The target is tRNA-specific adenosine deaminase from the Terrabacteria group.

Target sequence: MKKAFVEGCSGVKDHSYYMEMALEEARRAYAKGEVPIGAVLVIGDKVVAKAHNTREENQQALNHAEILVIKESCEKQGFWRLDNSYLYTTVEPCVMCSGAIVQARIENVIYGASDPKYGCCGSCIDLVGENKFNHQAKIISGVLEEECSILMKNFFKELRERKKK

Starting minibinder sequence: GREFRSLEEADRALQEARAEALRQGLLGSEAERLKRDIEDDYESFKAASGDSPEDIEEFINAVMMLLYRMNLSVREMMRFWAIVDSV

Structure prediction before any mutation:
């Protein structure tokens, strides 16, 4: 797969590069026994924050990868709004994370694997791109989709097989 | 894990495991209500599946995602699958 975009693509970033970083975070979650979802927040070609799902580790319902990168990014920026930002996440955001995306004014949402039933960035419903709220984000889906999906499938398959012992 | 030779076998095992998990209190009364709310999803996944090994694996993966969305912890999902293996 080619790793670079054509220069004339209106300044579009190399989304596969940043999604691979989100996948590395997801692999860290995998190694811990967490559902392997990772996220990266980018502003001005700078990676501001990276995180992965830690719901089990911290026993916190809000500890989705997306929420964690938004929190850290706002803290580092010293401001609650994340203008000119790109959120990369390995699995389509849920309702909670979609709300956080709107509240933080994230301008671009890029995800890998779709969630047909509970995905809120275009699959089940679109809460971030086509809504009646006071902010809309651009959505790009399917970036490294197979890699993101396989990681999830492998996790659940391994979870089933661990029970043999 | 357990290998299934048909979608019907997988469906039976999952339904039996659900009944046993409810008896053991694994799913609880709130989990039972949540499962009813998503019953259409389960039937939809089943209706979309065929009987090839790959089809059945995709069906099982969809069910695992559904369990995750029902707020089962990783540990609880593992316990559910131990029941599936035993029925």
């Amino acid at each position: 797969m080619k790793k670079a975009f054509v220069e004339g693509c209106s300044g579009v970033k190399d989304h596969s590069y940043y999604m691979e970083m989100a996948l590395e975070e997801a692999r860290r979650a995998y190694a811990k026994g967490e559902v392997p979802i990772g996220a990266v927040l980018v502003i001005g070609d700078k990676v501001v924050a990276k995180a992965h799902n830690t719901r089990e580790e911290n026993q916190q319902a809000l500890n989705h990868a997306e929420i964690l990168v938004i929190k850290e990014s706002c803290e580092k920026q010293g401001f609650w709004r994340l203008d000119n930002s790109y959120l990369y996440t390995t699995v389509e955001p849920c309702v909670m994370c979609s709300g956080a995306i709107v509240q933080a004014r994230i301008e671009n949402v890029i995800y890998g694997a779709s969630d047909p039933k509970y995905g809120c960035c275009g699959s089940c419903i679109d809460l971030v791109g086509e809504n009646k709220f006071n902010h809309q984000a651009k959505i790009i889906s399917g970036v490294l989709e197979e890699e993101c999906s396989i990681l999830m499938k492998n996790f659940f398959k391994e979870l089933r097989e661990r029970k043999k012992k | 894990g357990r290998e299934f030779r048909s979608l019907e076998e997988a469906d039976r095992a999952l339904q039996e495991a659900r009944a046993e998990a409810l008896r053991q209190g694994l799913l609880g009364s709130e989990a039972e209500r949540l499962k009813r709310d998503i019953e259409d999803d389960y039937e939809s996944f089943k209706a979309a599946s065929g009987d090839s090994p790959e089809d059945i694996e995709e069906f099982i993966n969809a069910v695992m995602m559904l369990l995750y969305r029902m707020n089962l912890s990783v540990r609880e999902m593992m316990r559910f699958w131990a029941i599936v293996d035993s029925v």

All structures and outcomes here are computed predictions, untested by experiment.

## Mutant 1: E58K and S73H

Under E58K and S73H, predicted binding to the target is worse than for the starting design. The binder's Glu58, on helix 3, forms a salt bridge with target Lys153, while its loop residue Ser73 only grazes target Glu56. A lysine at position 58 would replace attraction with repulsion. That is a plausible cause, but the mutant cannot be placed reliably on the target and neither change is tested alone. Both are dropped.

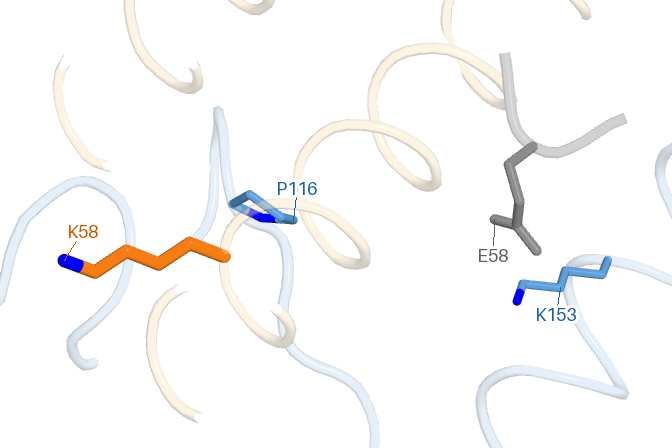
E58K laid onto the earlier design's pose, with the old side chain gray, the new one orange, and target Pro116 and Lys153 blue. These views use one predicted model apiece and draw its polar contacts as dashes; the description keeps to bonds found in a majority of the models.

## Mutant 2: M77W and D85N

After M77W and D85N, the predicted affinity for the target is lower. On binder helix 4, Met77 rests against target Phe156 and Leu159, and Asp85 hardly reaches target Lys163. A rigid indole may not fit where flexible methionine does, although no dependable bound structure emerges to show this. The starting design stays.

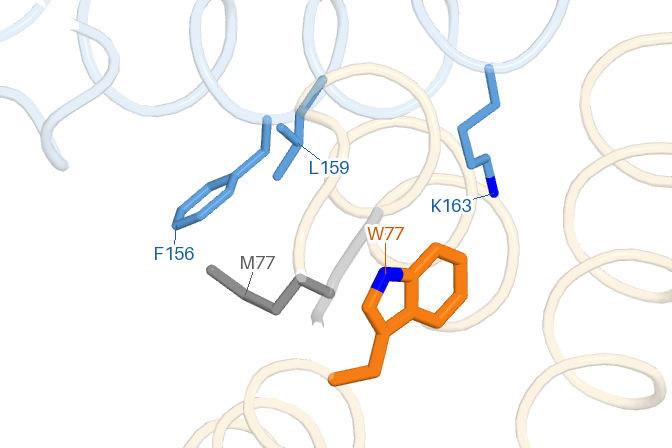
M77W laid onto the earlier design's pose, with target Phe156, Leu159 and Lys163.

## Mutant 3: Y68E and F80W

Carrying Y68E and F80W, the binder is predicted to interact more weakly than the best design so far. Its Tyr68, on helix 3, lies against target Val35 and Phe156, whereas its Phe80, on helix 4, has no lasting contact. Glutamate would remove the ring and bring a charge to a nonpolar surface. The mutant's placement is uncertain, and neither change is kept.

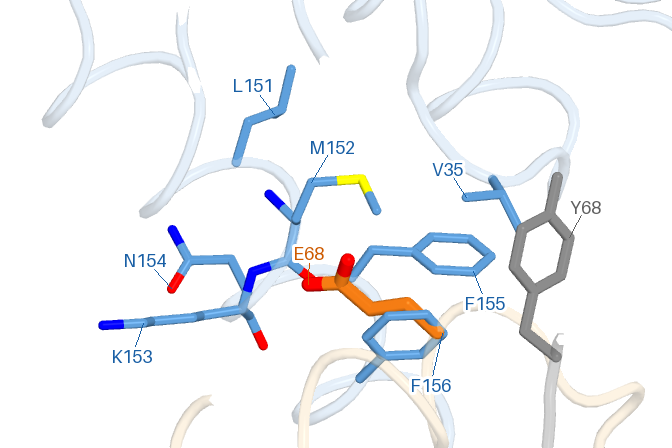
Y68E laid onto the earlier design's pose, with target residues including Val35, Phe155 and Phe156.

## Mutant 4: M64F

Under M64F, modelled binding is essentially unaffected. Met64, on binder helix 3, touches target Phe156, Leu159 and Arg160, and phenylalanine keeps all but Leu159. Elsewhere, binder Tyr68 gains contact with target Ile37 and a hydrogen bond to target Asn53, and binder Arg69 bonds to the backbone of target Glu92. The gains and the loss appear to balance, and Met64 remains.

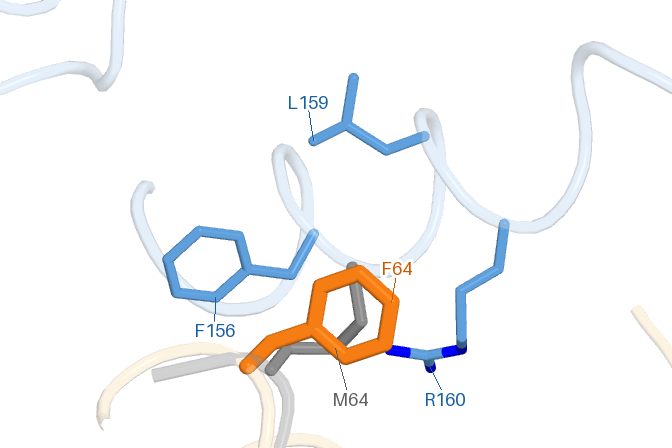
M64F with target Phe156, Leu159 and Arg160.

## Mutant 5: L72D

After L72D, the computed affinity is lower. Leu72, in the binder loop between helices 3 and 4, only brushes target Arg55. Aspartate might seem a natural partner for arginine, yet the mutant finds no well-defined position on the target. So slight a contact does not explain the loss, though altered loop shape is a possibility. Leu72 is retained.

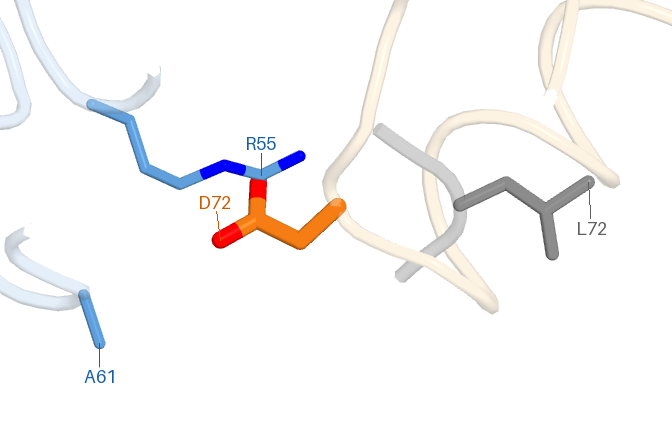
L72D laid onto the earlier design's pose, with target Arg55 and Ala61.

## Mutant 6: M64W and S73N

Carrying M64W and S73N, the binder forms a weaker predicted interaction than the best design so far. The changes affect the helix 3 side chain facing target Phe156, Leu159 and Arg160, and the loop serine near target Glu56. Since phenylalanine is tolerated at binder position 64, tryptophan may simply be too large. The new contacts are uncertain, however, and S73N could contribute. Both are discarded.

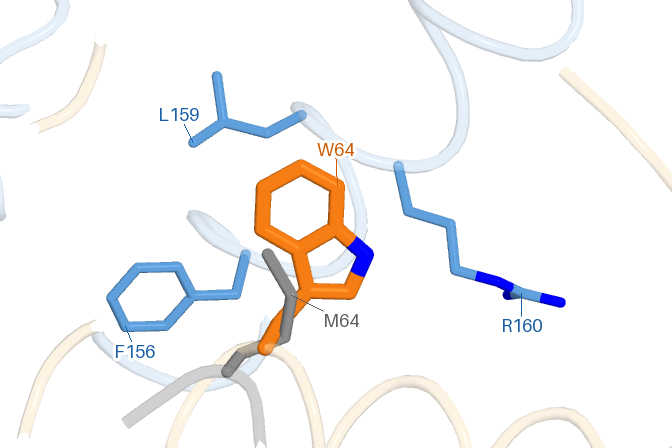
M64W with target Phe156, Leu159 and Arg160.

## Mutant 7: Y68V

Under Y68V, predicted binding is worse, and the change is dropped. Valine is nonpolar but short, so it probably cannot span target Val35 and Phe156 as the binder's tyrosine does. Its branched shape also suits a helix less well. No reliable arrangement emerges, but the result suggests that hydrophobicity alone is insufficient here.

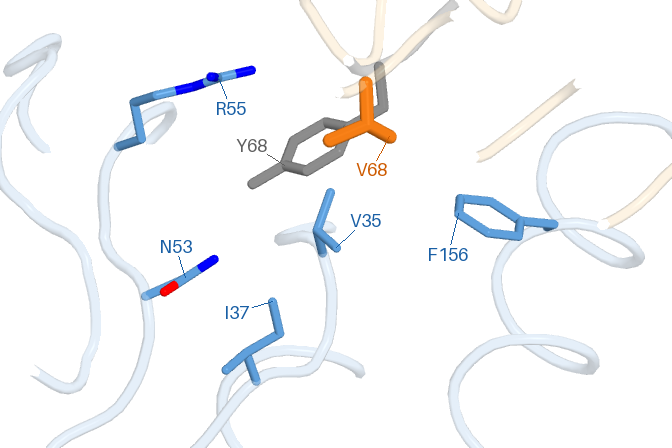
Y68V with target Val35, Ile37, Asn53, Arg55 and Phe156.

## Mutant 8: R12E and M64F

After R12E and M64F, the predicted affinity is about the same. Position 12, on binder helix 1, makes no persistent target contact with either charge. Binder Phe64 again holds target Phe156 and Arg160 and gives up Leu159. Binder Tyr68 gains target Ile37, and hydrogen bonds join the binder's Leu72 backbone to target Arg55 and its Trp81 to the target's Arg160 backbone. These additions bring no clear benefit, and the starting design stays.

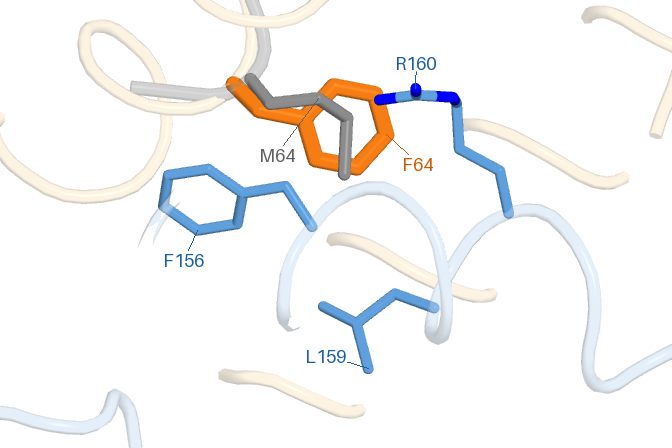
M64F in the double mutant, with target Phe156, Leu159 and Arg160.

## Mutant 9: D41L and Y68W

Carrying D41L and Y68W, the binder forms a predicted interaction far stronger than that of the best design so far. On binder helix 2, Leu41 gives up the aspartate's salt bridge to target Lys117 but still lies against that residue. Binder Asp40 now supplies the salt bridge, and binder Asp37 gains packing and a hydrogen bond with target Tyr118. Leucine may suit the lysine's hydrocarbon stem while a neighbouring acid serves its charged tip.

On binder helix 3, Trp68 keeps target Val35 and exchanges Phe156 for the target's Ile37 and His64. This mutant alone cannot apportion the credit. Both changes are carried forward.

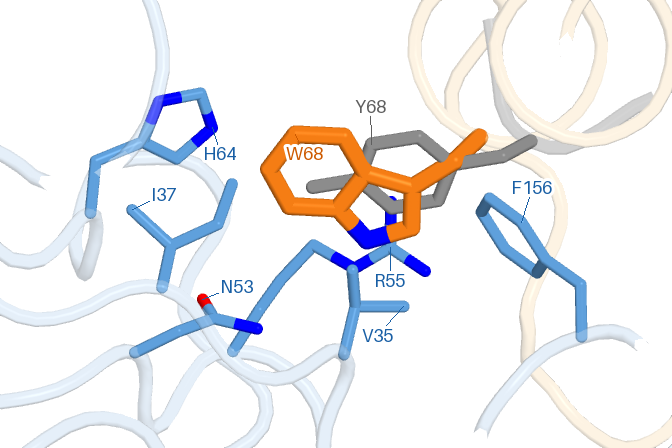
Y68W with target Val35, Ile37, Asn53, Arg55, His64 and Phe156.

## Mutant 10: W68Y

Under W68Y, predicted binding is better still. The binder's restored tyrosine keeps target Val35 and Ile37, trades target His64 for Arg55, and hydrogen-bonds to target Asn53. A ring tipped with a hydroxyl seems well matched to this partly polar site.

This becomes the best design so far. It differs from the start only by D41L, which identifies that change as the source of the preceding gain: the tryptophan was a passenger with a cost.

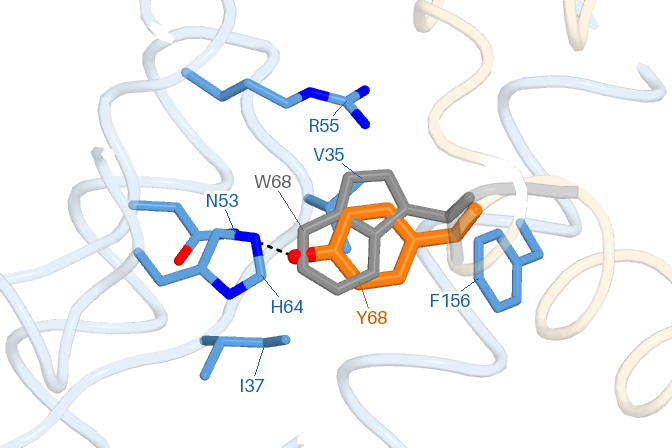
W68Y with target Val35, Ile37, Asn53, Arg55, His64 and Phe156.

## Mutant 11: D37S and L67F

After D37S and L67F, the modelled affinity is lower. Asp37, on binder helix 2, lies against target Lys117 and Tyr118, with a salt bridge to the first and a hydrogen bond to the second. Serine, shorter and neutral, scarcely reaches Tyr118, and binder Leu66 also loses target Lys117. Position 67, on binder helix 3, has no stable target contact before or after. The missing carboxylate is the likelier cause, although an indirect effect of L67F is possible. Neither change is kept.

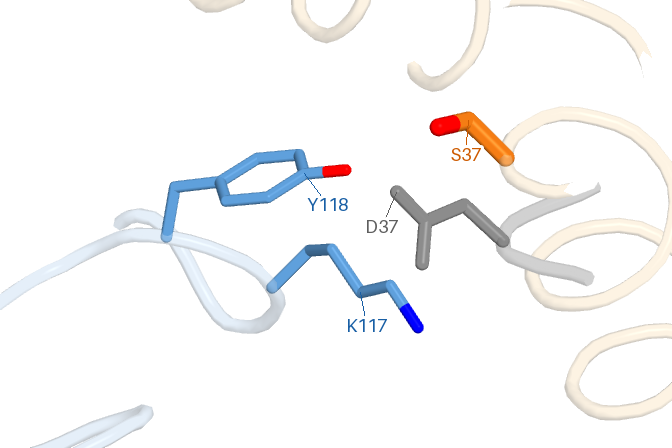
D37S with target Lys117 and Tyr118.

## Mutant 12: E57Q and V74Y

Carrying E57Q and V74Y, the binder is expected to interact far more weakly than the best design so far. On its helix 3, Gln57 loses the glutamate's salt bridge to target Arg160. On its helix 4, Tyr74 keeps the valine's packing with target Glu56, Phe155 and Leu159 and adds Glu34 and Val35. It hydrogen-bonds to the target's Val35 backbone, but its own backbone bond to Glu56 disappears.

Binder Tyr68 shifts from target Ile37 to Phe156, which binder Met77 now also touches. The larger ring may displace its neighbours, but its effect cannot be separated from the lost charge. Both changes are dropped.

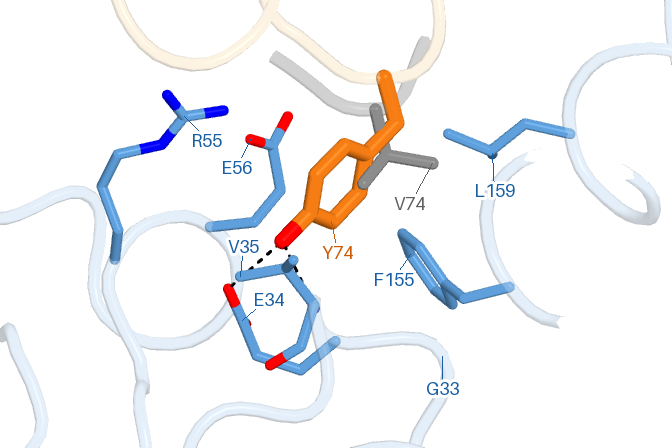
V74Y with target residues including Glu34, Val35, Glu56, Phe155 and Leu159.

## Mutant 13: E57K and M78L

Under E57K and M78L, predicted binding is far worse, with no trustworthy placement on the target. Lysine would confront target Arg160 with a like charge where binder Glu57 forms a salt bridge. On binder helix 4, branched leucine may also fit target Leu159 and Arg162 less well than Met78 does. A second large loss on replacing Glu57 suggests that the acid matters, though neither mutant isolates it. The best design so far stands.

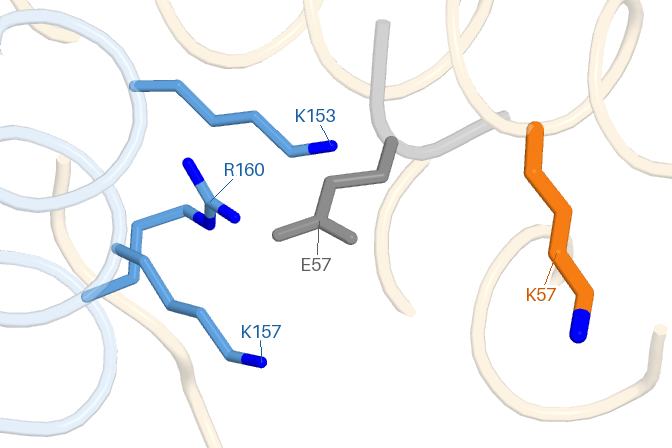
E57K laid onto the earlier design's pose, with target Lys153, Lys157 and Arg160.

## Mutant 14: M64F and M70F

After M64F and M70F, the predicted affinity is higher. On binder helix 3, Met70 has no regular target contact, but Phe70 reaches target Tyr118, offering one aromatic ring to another. Binder Phe64 again retains target Phe156 and Arg160 without Leu159. Binder Glu57 gains contact with target Lys157, and binder Trp81 hydrogen-bonds to the target's Arg160 backbone.

The earlier neutrality of M64F hints at a role for M70F, but those mutants lacked Leu41, and the two rings may act together. Both changes are carried forward.

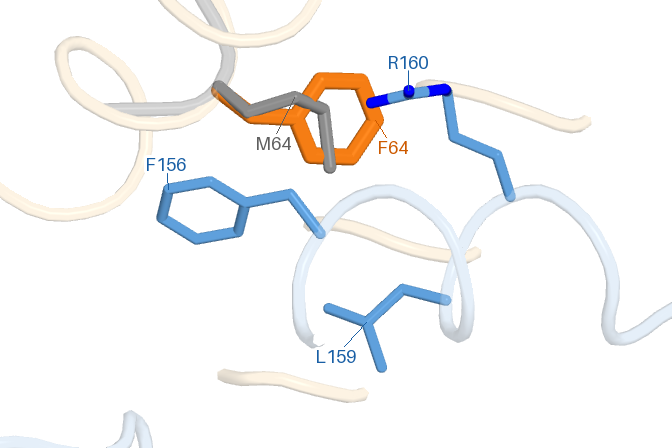
M64F in this mutant, with target Phe156, Leu159 and Arg160.

## Mutant 15: I60N

Carrying I60N, the binder forms a predicted interaction that roughly matches that of the best design so far. On its helix 3, Asn60 lies against target Arg160 as isoleucine does, and binder Phe64 gains contact with target Leu159. Arginine has both polar and nonpolar parts, which may explain why either neighbour serves. Ile60 is retained.

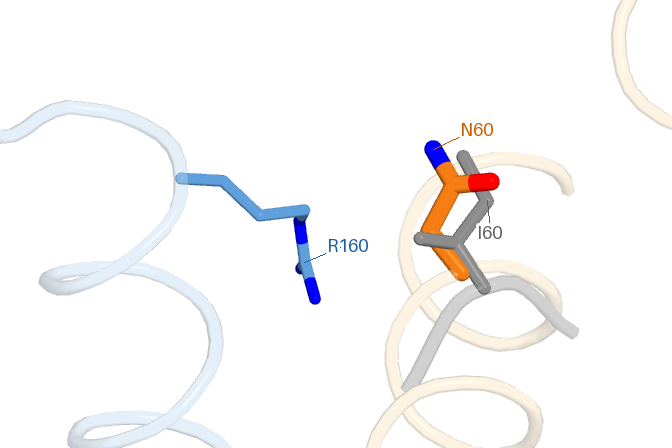
I60N with target Arg160.

## What the target asks of a binder

The best design overall is mutant 14, which carries D41L, M64F and M70F and is predicted to bind far better than the start, with a confidently modelled interface.

Final sequence: GREFRSLEEADRALQEARAEALRQGLLGSEAERLKRDIEDLYESFKAASGDSPEDIEEFINAVFMLLYRFNLSVREMMRFWAIVDSV

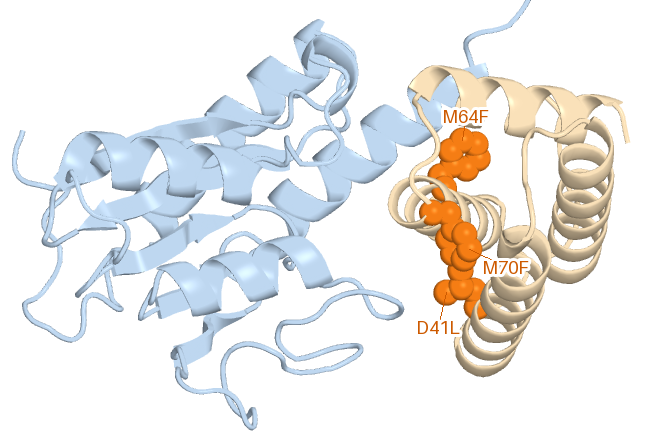
The whole final complex, with the target pale blue, the binder pale orange, and the side chains changed by D41L, M64F and M70F as orange spheres.

Around target Lys117 and Tyr118, the predictions favor nonpolar packing flanked by acids. The binder's Leu41 is the clearest gain, accompanied by Asp37, Asp40 and, less certainly, Phe70. At binder position 68 they favor tyrosine, which meets target Val35, Ile37 and Arg55 and bonds to Asn53, over either valine or tryptophan.

Along the target helix bearing Phe155, Phe156 and Leu159, the favored binder presents hydrophobic side chains: phenylalanine or methionine at position 64, with Met65, Val74, Met77 and Met78. Complementary charges border them, pairing binder Glu57 with target Lys157 and Arg160, binder Glu58 with target Lys153, and binder Arg69 with target Asp115. Binder position 60 tolerates isoleucine or asparagine.

The predictions disfavor aspartate at binder position 72. On the weaker evidence of paired changes, they also argue against removing the binder's acids at 37, 57 and 58, placing glutamate at 68, or introducing the bulk of tryptophan at 64 or 77 or of tyrosine at 74.